# Fitting a minibinder to a DUF1934 protein

A valine on a loop of the target, a DUF1934 domain-containing protein from Candidatus Egerieicola, sits among side chains from several parts of a 94-residue helical minibinder. The rest of the site is mostly strands, with hydrophobic and acidic patches. All structures and binding effects described here are computed, not measured.

Target sequence: MKQTGQDVSICIRTQTLVDGEEENTELYTQGRYYEKNGSWYITYEETETTGYQGCRTTLRAQDHQVSLIRQGDYRSRLVVEENQRNIGYYATPVGELMIGVSAKEVVNRLTPFGGTLEFAYALDLNASLLSDNRITIEVSLPEIDTQVNLQTGERTE

Starting binder: SKNSPKARQLRKITELITELLNKYFDFDNIGLIIVLYFTYKMNRAIEELPTDEEIVEKHEELIDQLLDVFKQAGSPEAKEAYKYVEELKKEVRS

Modelled complex:
């Protein structure tokens, strides 16, 4: 039986330390969320704002590993695996980069009702350490409108 | 020092590098990290290193790293950027 998944809201927060300076970013988007063979999958379409319009990004979350697969014109595969350094390729508008991802931890609290996925890693390029990063992804079910009608207290459903 | 004529020249070169980085790495979080890495380190060298020669040496090191990034990326756009950055490197010591 293959699950079709469900529509979710996705918030991706990054905390990045570069040369002692902290930078934080936040992205809100919509996507699909499903479980397959013991792994959670989070998939969303990239937009012009992210620079990868027309691509689809899929995160595969396991207890100690997160994989990022981007499909489309800018194909990428990155693996964040606890206590390992993995080299991935990362397609960009200026060409392909081979980047090293040295993961420190993966905290997977994803459930059938959403949840959080958090992972920390050091990013390197040609053995030069670029940054230390912590990513937090929040997956939320669609909000249900419960607005109360002020005329006589009636509700609309 | 950070107020020397050489430091002022290097700030102008750093601004040109920053414009180039924003032009070519205007994508996702990894692109942003690359921009921040070079801009923060180049500016910090100017602010914190005590002599013009130390600043120049650090800038040359960083520019060589950037040249390697464009060489690895390998697109026509990256090759064009590579040539531009090579010319800026010559100005760092001039």
């Amino acid at each position: 039986m293959k699950q079709t998944g469900q529509d979710v809201s996705i918030c991706i927060r990054t905390q990045t330390l570069v040369d002692g300076e902290e930078e934080n970013t936040e992205l809100y988007t919509q996507g699909r969320y499903y479980e397959k063979n013991g792994s959670w999958y989070i998939t969303y379409e990239e937009t012009e704002t992210t620079g990868y319009q027309g691509c689809r990004t899929t995160l595969r979350a396991q207890d100690h590993q997160v994989s990022l697969i981007r499909q489309g014109d800018y194909r990428s595969r990155l693996v964040v695996e606890e206590n390992q350094r993995n080299i991935g390729y990362y397609a960009t508008p200026v060409g392909e980069l081979m980047i090293g991802v040295s993961a420190k931890e993966v905290v997977n609290r994803l459930t059938p009702f959403g949840g959080t996925l958090e992972f920390a890693y050091a990013l390197d390029l040609n053995a030069s350490l670029l940054s230390d990063n912590r990513i937090t992804i929040e997956v939320s079910l669609p909000e249900i409108d419960t607005q109360v009608n002020l005329q006589t207290g009636e509700r609309t459903e | 020092s950070k107020n020397s004529p050489k430091a002022r020249q290097l700030r102008k070169i750093t601004e040109l590098i920053t414009e180039l980085l924003n032009k070519y790495f205007d994508f996702d979080n990894i692109g942003l990290i690359i921009v921040l890495y070079f801009t923060y380190k180049m500016n910090r060298a100017i602010e914190e290193l005590p002599t013009d020669e130390e600043i120049v040496e650090k800038h040359e090191e960083l520019i060589d790293q950037l040249l390697d990034v464009f060489k690895q990326a390998g697109s026509p756009e990256a090759k064009e950027a590579y040539k531009y950055v090579e010319e800026l490197k010559k100005e760092v010591r001039s």

That valine is the target's Val94. The binder's second helix reaches from the target's Tyr90 to its acidic Asp19, Glu21 and Glu23, while the third lies against the target's Leu97. Substitutions are always in the binder, and each mutant is compared with the parent sequence, the best design so far.

## 1. Ala73Leu

Predicted affinity is essentially unchanged, and the parent sequence stays. In the third helix, Ala73 touches the target's Val94 and Gly95. Leucine also reaches Glu96 and Leu97, but binder Ile30 loses the target's Leu123. Touching more residues need not mean a better fit.

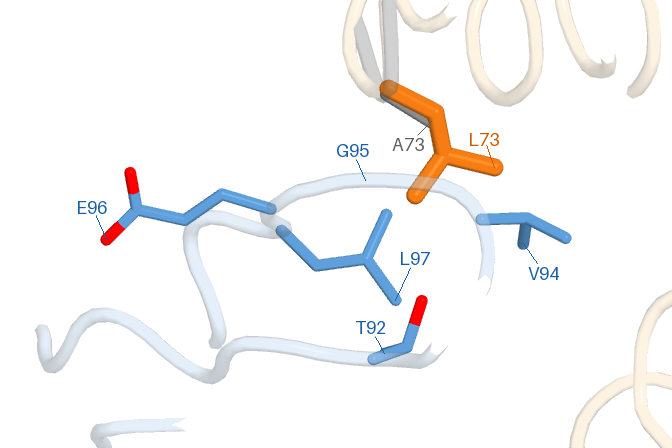
Ala73Leu beside target Val94, Gly95, Glu96 and Leu97, with the old side chain gray, the new one orange and target residues blue. Here and below, any dashes link polar atoms that lie close in one sampled model; a bond that most other predictions lack is treated as absent in the text.

## 2. Tyr40Arg

This substitution is expected to enhance affinity, and it is carried forward. In the second helix, Tyr40 lies against the target's Val18, Glu21 and Glu23, hydrogen-bonding to Glu23. Arginine forms salt bridges with both glutamates and hydrogen-bonds to the backbone of Val18 and Glu21. A long, positive side chain probably suits this acidic patch better than a neutral ring.

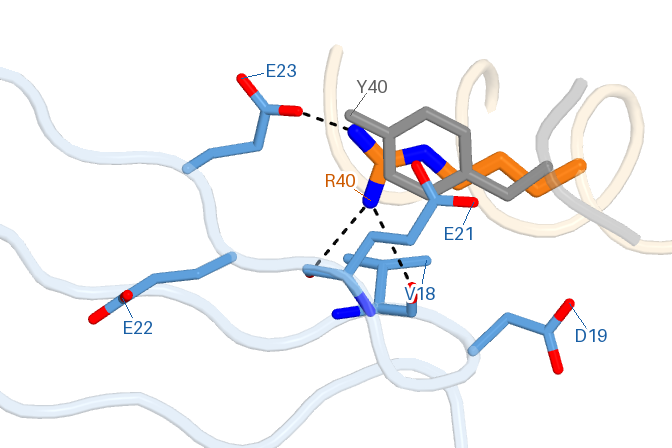
Tyr40Arg near target Val18, Glu21 and Glu23.

## 3. Gln72Glu

By the model, the mutant is about as likely to bind as the parent sequence, which is retained. Both side chains rest against the target's Leu97 from the third helix. Glutamate adds a hydrogen bond to the target's Met98 backbone, perhaps offset by the cost of placing a charge beside leucine.

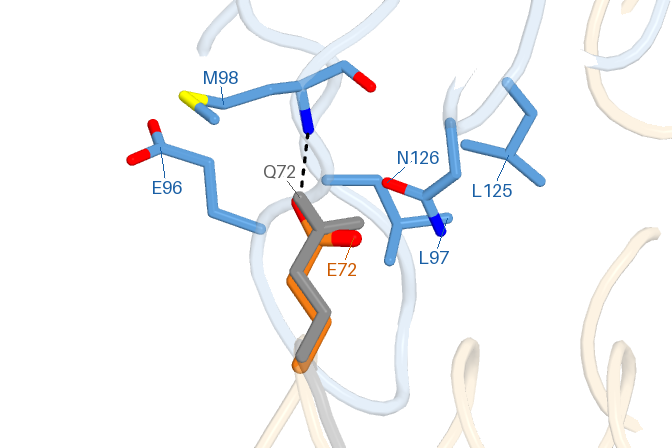
Gln72Glu near target Leu97 and Met98.

## 4. Thr14Ile, Asn29His and Gln72Met

Predicted affinity is higher, and this mutant becomes the parent sequence. Binder position 14, in the first helix, makes no lasting target contact either way. Early in the second helix, Asn29 only grazes the target's Thr14, whereas histidine rests against Thr14 and Thr16. Met72 extends from the target's Leu97 to Met98 and Leu125, plausibly a good hydrophobic match. No substitution can be credited alone.

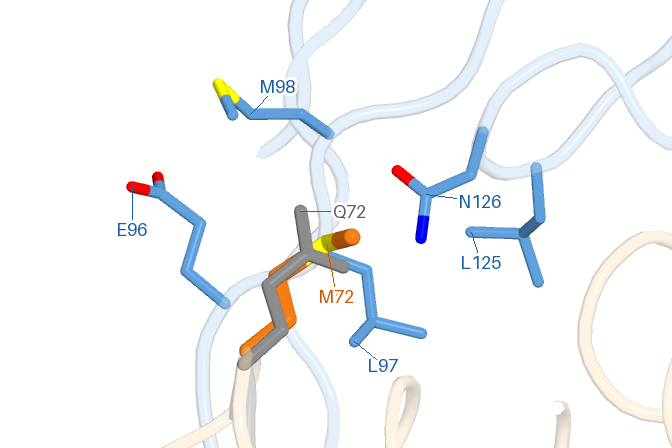
Gln72Met near target Leu97, Met98 and Leu125.

## 5. Ala73Leu

On the updated parent sequence, this substitution is expected to reduce affinity and is dropped. Leucine again adds the target's Glu96 and Leu97. Despite new hydrogen bonds elsewhere, binder Phe25 loses the target's Thr92 and Val94, and binder Asp28 loses its salt bridge to the target's Arg70. The effect of extra bulk seems to depend on its neighbors, which now include Met72.

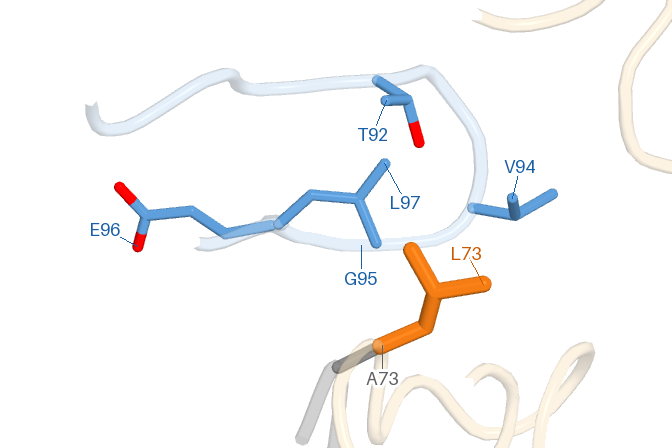
Ala73Leu near target Val94, Gly95, Glu96 and Leu97.

## 6. Ile33Arg, Ala73Leu and Ala78Met

The mutant is far less likely to bind, by the model, and is discarded. In the second helix, Ile33 touches the target's Thr16, Leu130 and Ser131; arginine gives up Leu130 and forms a salt bridge with Glu23. Leu73 spreads as before, and position 78, in the fourth helix, still meets the target's Val94. Lost hydrophobic packing may contribute, but Ala73Leu is already unfavorable alone.

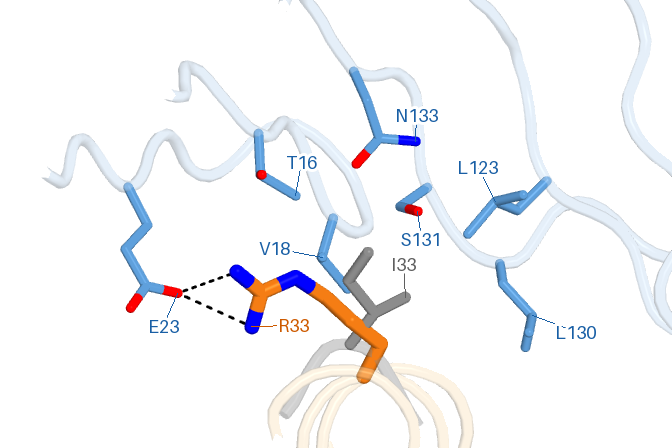
Ile33Arg near target Thr16, Glu23, Leu130 and Ser131.

## 7. Leu36Phe

Predicted affinity is lower, so leucine stays. From the second helix it contacts the target's Val18 and Glu23, and phenylalanine adds Thr16, Glu21 and Glu22. However, binder Ile33 loses the target's Thr16 and Ser131, and binder Gly31 loses its backbone hydrogen bond to the target's Tyr90. The ring may nudge the helix out of place.

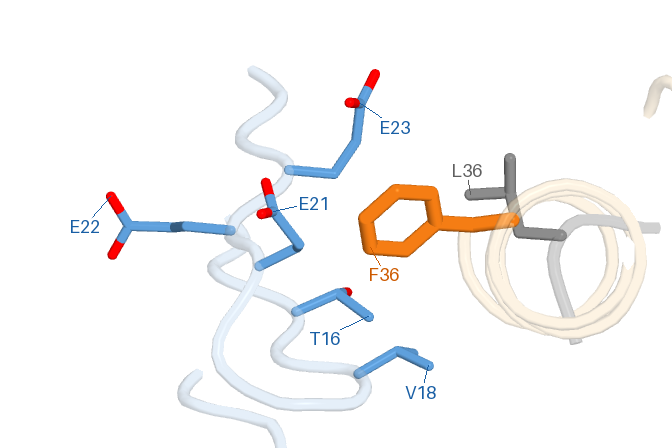
Leu36Phe near target Thr16, Val18, Glu21, Glu22 and Glu23.

## 8. Tyr24Arg, Phe27Tyr and Arg40Glu

Together these are expected to reduce affinity sharply, and none is kept. In the parent sequence, first-helix Tyr24 touches the target's Val94, and loop residue Phe27 meets its Tyr52 and Pro93. The mutant cannot be placed reliably, so its contacts are unknown. Repulsion between Glu40 and the target's glutamates is a plausible, unproven cause.

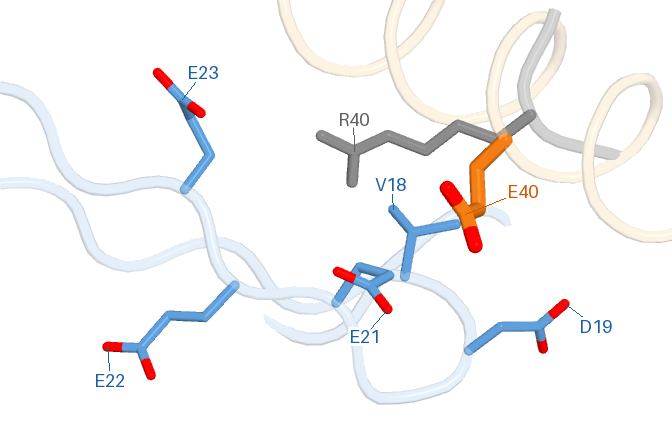
Arg40Glu near target Val18, Glu21 and Glu23.

## 9. Ile30Gly, Val69Phe and Ala78Leu

Predicted affinity is much lower, and the parent sequence stands. In the second helix, Ile30 lies against the target's Tyr90 and Ile99, while glycine only brushes Tyr90. Third-helix position 69 adds the target's Leu125 to its Leu97 contact, and Leu78 still touches Val94. Glycine removes hydrophobic surface and tends to destabilize helices, making it a suspect, though it is not tested alone.

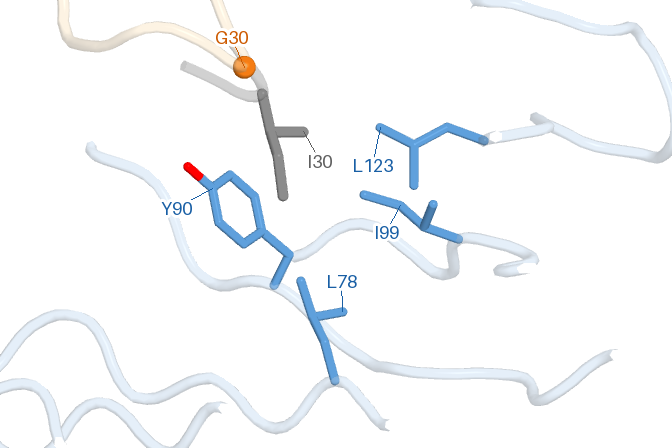
Ile30Gly near target Tyr90 and Ile99.

## 10. Arg40Pro

The model makes this mutant far less likely to bind, so Arg40 remains. No dependable bound arrangement emerges. Proline cannot reproduce arginine's salt bridges to the target's Glu21 and Glu23, and it probably distorts the second helix too.

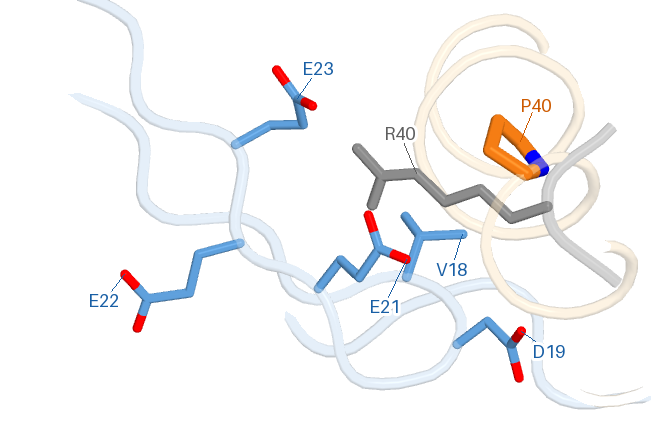
Arg40Pro, overlaid on the earlier design's pose, near target Val18, Glu21 and Glu23.

## 11. Arg44Asn

Little change in affinity is expected, and the parent sequence is kept. Further along the second helix, Arg44 forms salt bridges with the target's Asp19 and Glu21 and hydrogen-bonds to the Asp19 backbone. Asparagine hydrogen-bonds to both residues, suggesting that well-placed neutral bonds can stand in for charge here.

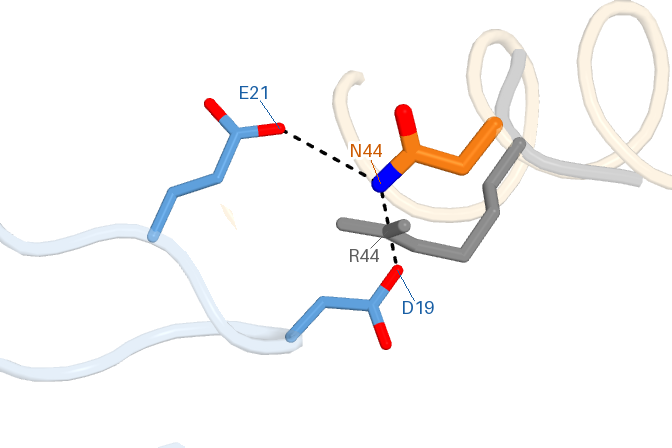
Arg44Asn near target Asp19 and Glu21.

## 12. Ile34Val, Arg44Ala and Val69Leu

Predicted affinity is far lower, and all three are dropped. In the second helix, Ile34 touches the target's Leu125, but the shorter valine only skims Leu130. Ala44 scarcely reaches the target's Asp19 and forms no salt bridges. Leu69 adds the target's Leu125 alongside Leu97, apparently too little to compensate.

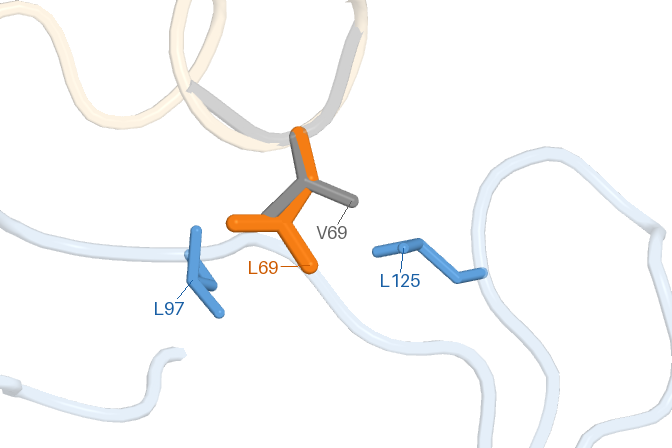
Val69Leu near target Leu97 and Leu125.

## 13. Ile34Leu, Arg40Val and Arg44Ala

This mutant is less likely to bind, by the model, and is set aside. Leu34 loses the target's Leu125 and only grazes Leu97 and Leu130. Val40 touches the target's Val18 and Glu21 without polar bonds, and Ala44 has no persistent contact. Losing both arginines probably matters, though the contacts do not explain why the decline is milder than the previous mutant's.

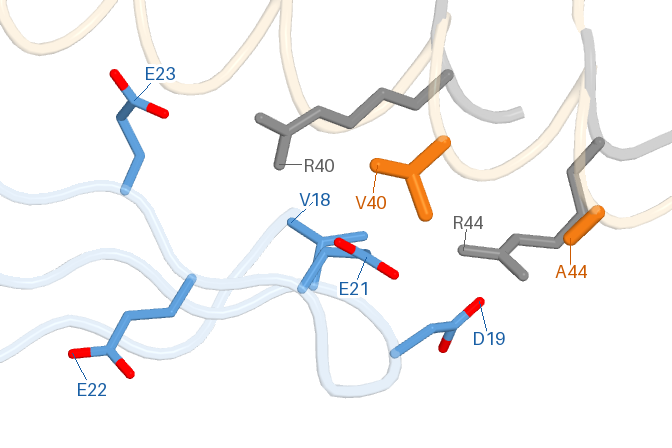
Arg40Val and Arg44Ala near target Val18, Asp19, Glu21 and Glu23.

## 14. Asp68Asn

The substitution is expected to reduce affinity, so aspartate stays. From the third helix, Asp68 just brushes the target's Asn126, and asparagine makes no consistent contact. So small a difference does not explain the result.

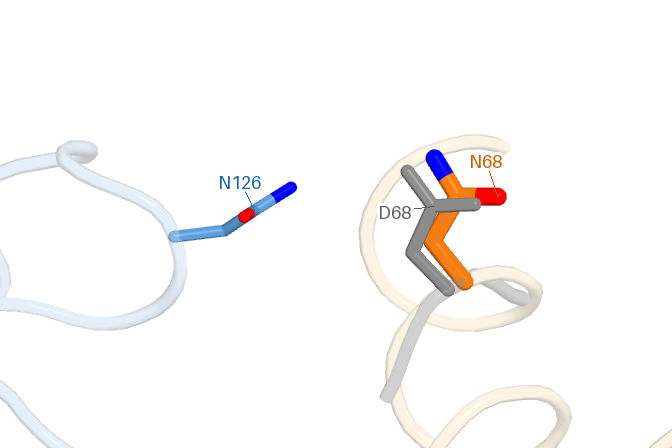
Asp68Asn near target Asn126.

## 15. Arg44Gln

Much lower predicted affinity rules this mutant out. Glutamine hardly reaches the target's Asp19, replacing none of arginine's bonds to Asp19 and Glu21. Binder Ile30 also loses the target's Ile99, and binder Gly31 its bond to Tyr90. Since asparagine is tolerated, the likely problem is missing polar bonds rather than missing charge alone.

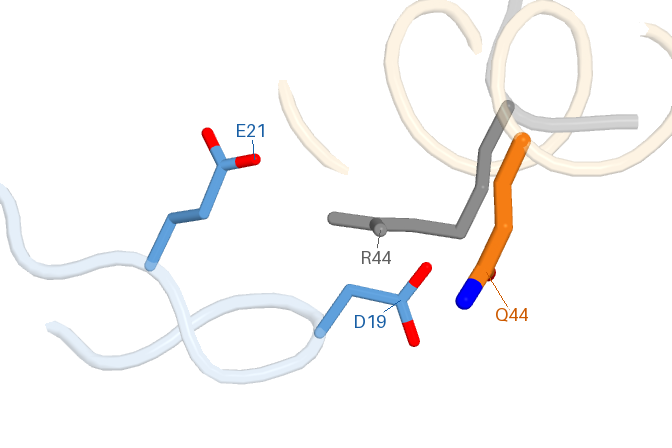
Arg44Gln near target Asp19 and Glu21.

## 16. Ile30Phe

By the model, the mutant is less likely to bind, and isoleucine is retained. Phenylalanine keeps the contacts with the target's Tyr90 and Ile99 and adds Leu97 and Leu123. These gains do not explain the decline; the rigid ring may simply fit less comfortably.

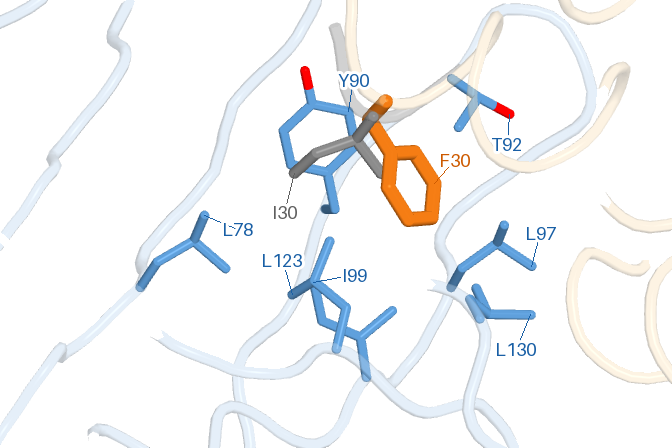
Ile30Phe near target Tyr90, Leu97, Ile99 and Leu123.

## 17. Asp28Glu, Tyr37Phe and Val69Tyr

This combination is expected to reduce affinity greatly and is not adopted. In the loop before the second helix, Glu28 hydrogen-bonds to the target's Tyr52 and Tyr90 but lacks aspartate's salt bridge to Arg70. Phe37 preserves tyrosine's contact with the target's Leu130. Tyr69 trades the target's Leu97 for Leu125, and binder Ser75 loses a backbone hydrogen bond to the target's Val94. Any of these losses could contribute.

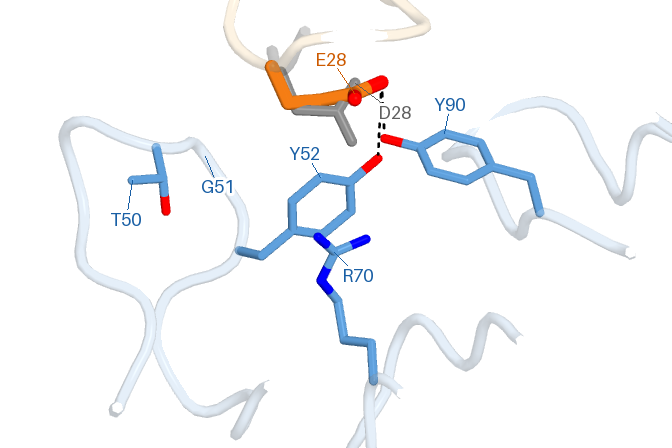
Asp28Glu near target Tyr52, Arg70 and Tyr90.

## The resulting design

The best design is mutant 4, which carries Thr14Ile, Asn29His, Tyr40Arg and Gln72Met. Its predicted affinity is far higher than the starting binder's, and its interface is modelled with confidence.

Final binder: SKNSPKARQLRKIIELITELLNKYFDFDHIGLIIVLYFTRKMNRAIEELPTDEEIVEKHEELIDQLLDVFKMAGSPEAKEAYKYVEELKKEVRS

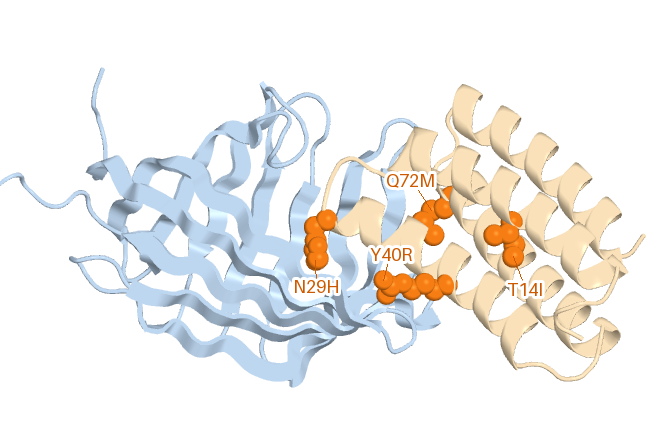
The whole final complex, with the target pale blue, the binder pale orange and side chains that differ from the start as orange spheres.

## What this target wants

At the target's acidic patch, the predictions favor arginine at binder position 40, facing Glu21 and Glu23. Position 44 appears to need polar bonds to the target's Asp19 and Glu21, which arginine or asparagine supplies and glutamine does not.

Elsewhere they favor moderately sized hydrophobic side chains: binder Ile30 against target Tyr90 and Ile99, and binder Leu36 against target Val18. Binder Ala73 stays small beside the target's Val94, which binder Tyr24, Phe25 and Ser75 also surround.

Support for binder Asp28 opposite the target's Arg70, for His29 and Met72, and for the nonpolar Ile33, Ile34 and Val69 comes only from combined substitutions and is less certain.

The predictions argue against proline at binder position 40, phenylalanine at 30 or 36, leucine at 73 and asparagine at 68, and probably against a negative charge at 40. Extra bulk alone is not rewarded, even when it reaches more of the target.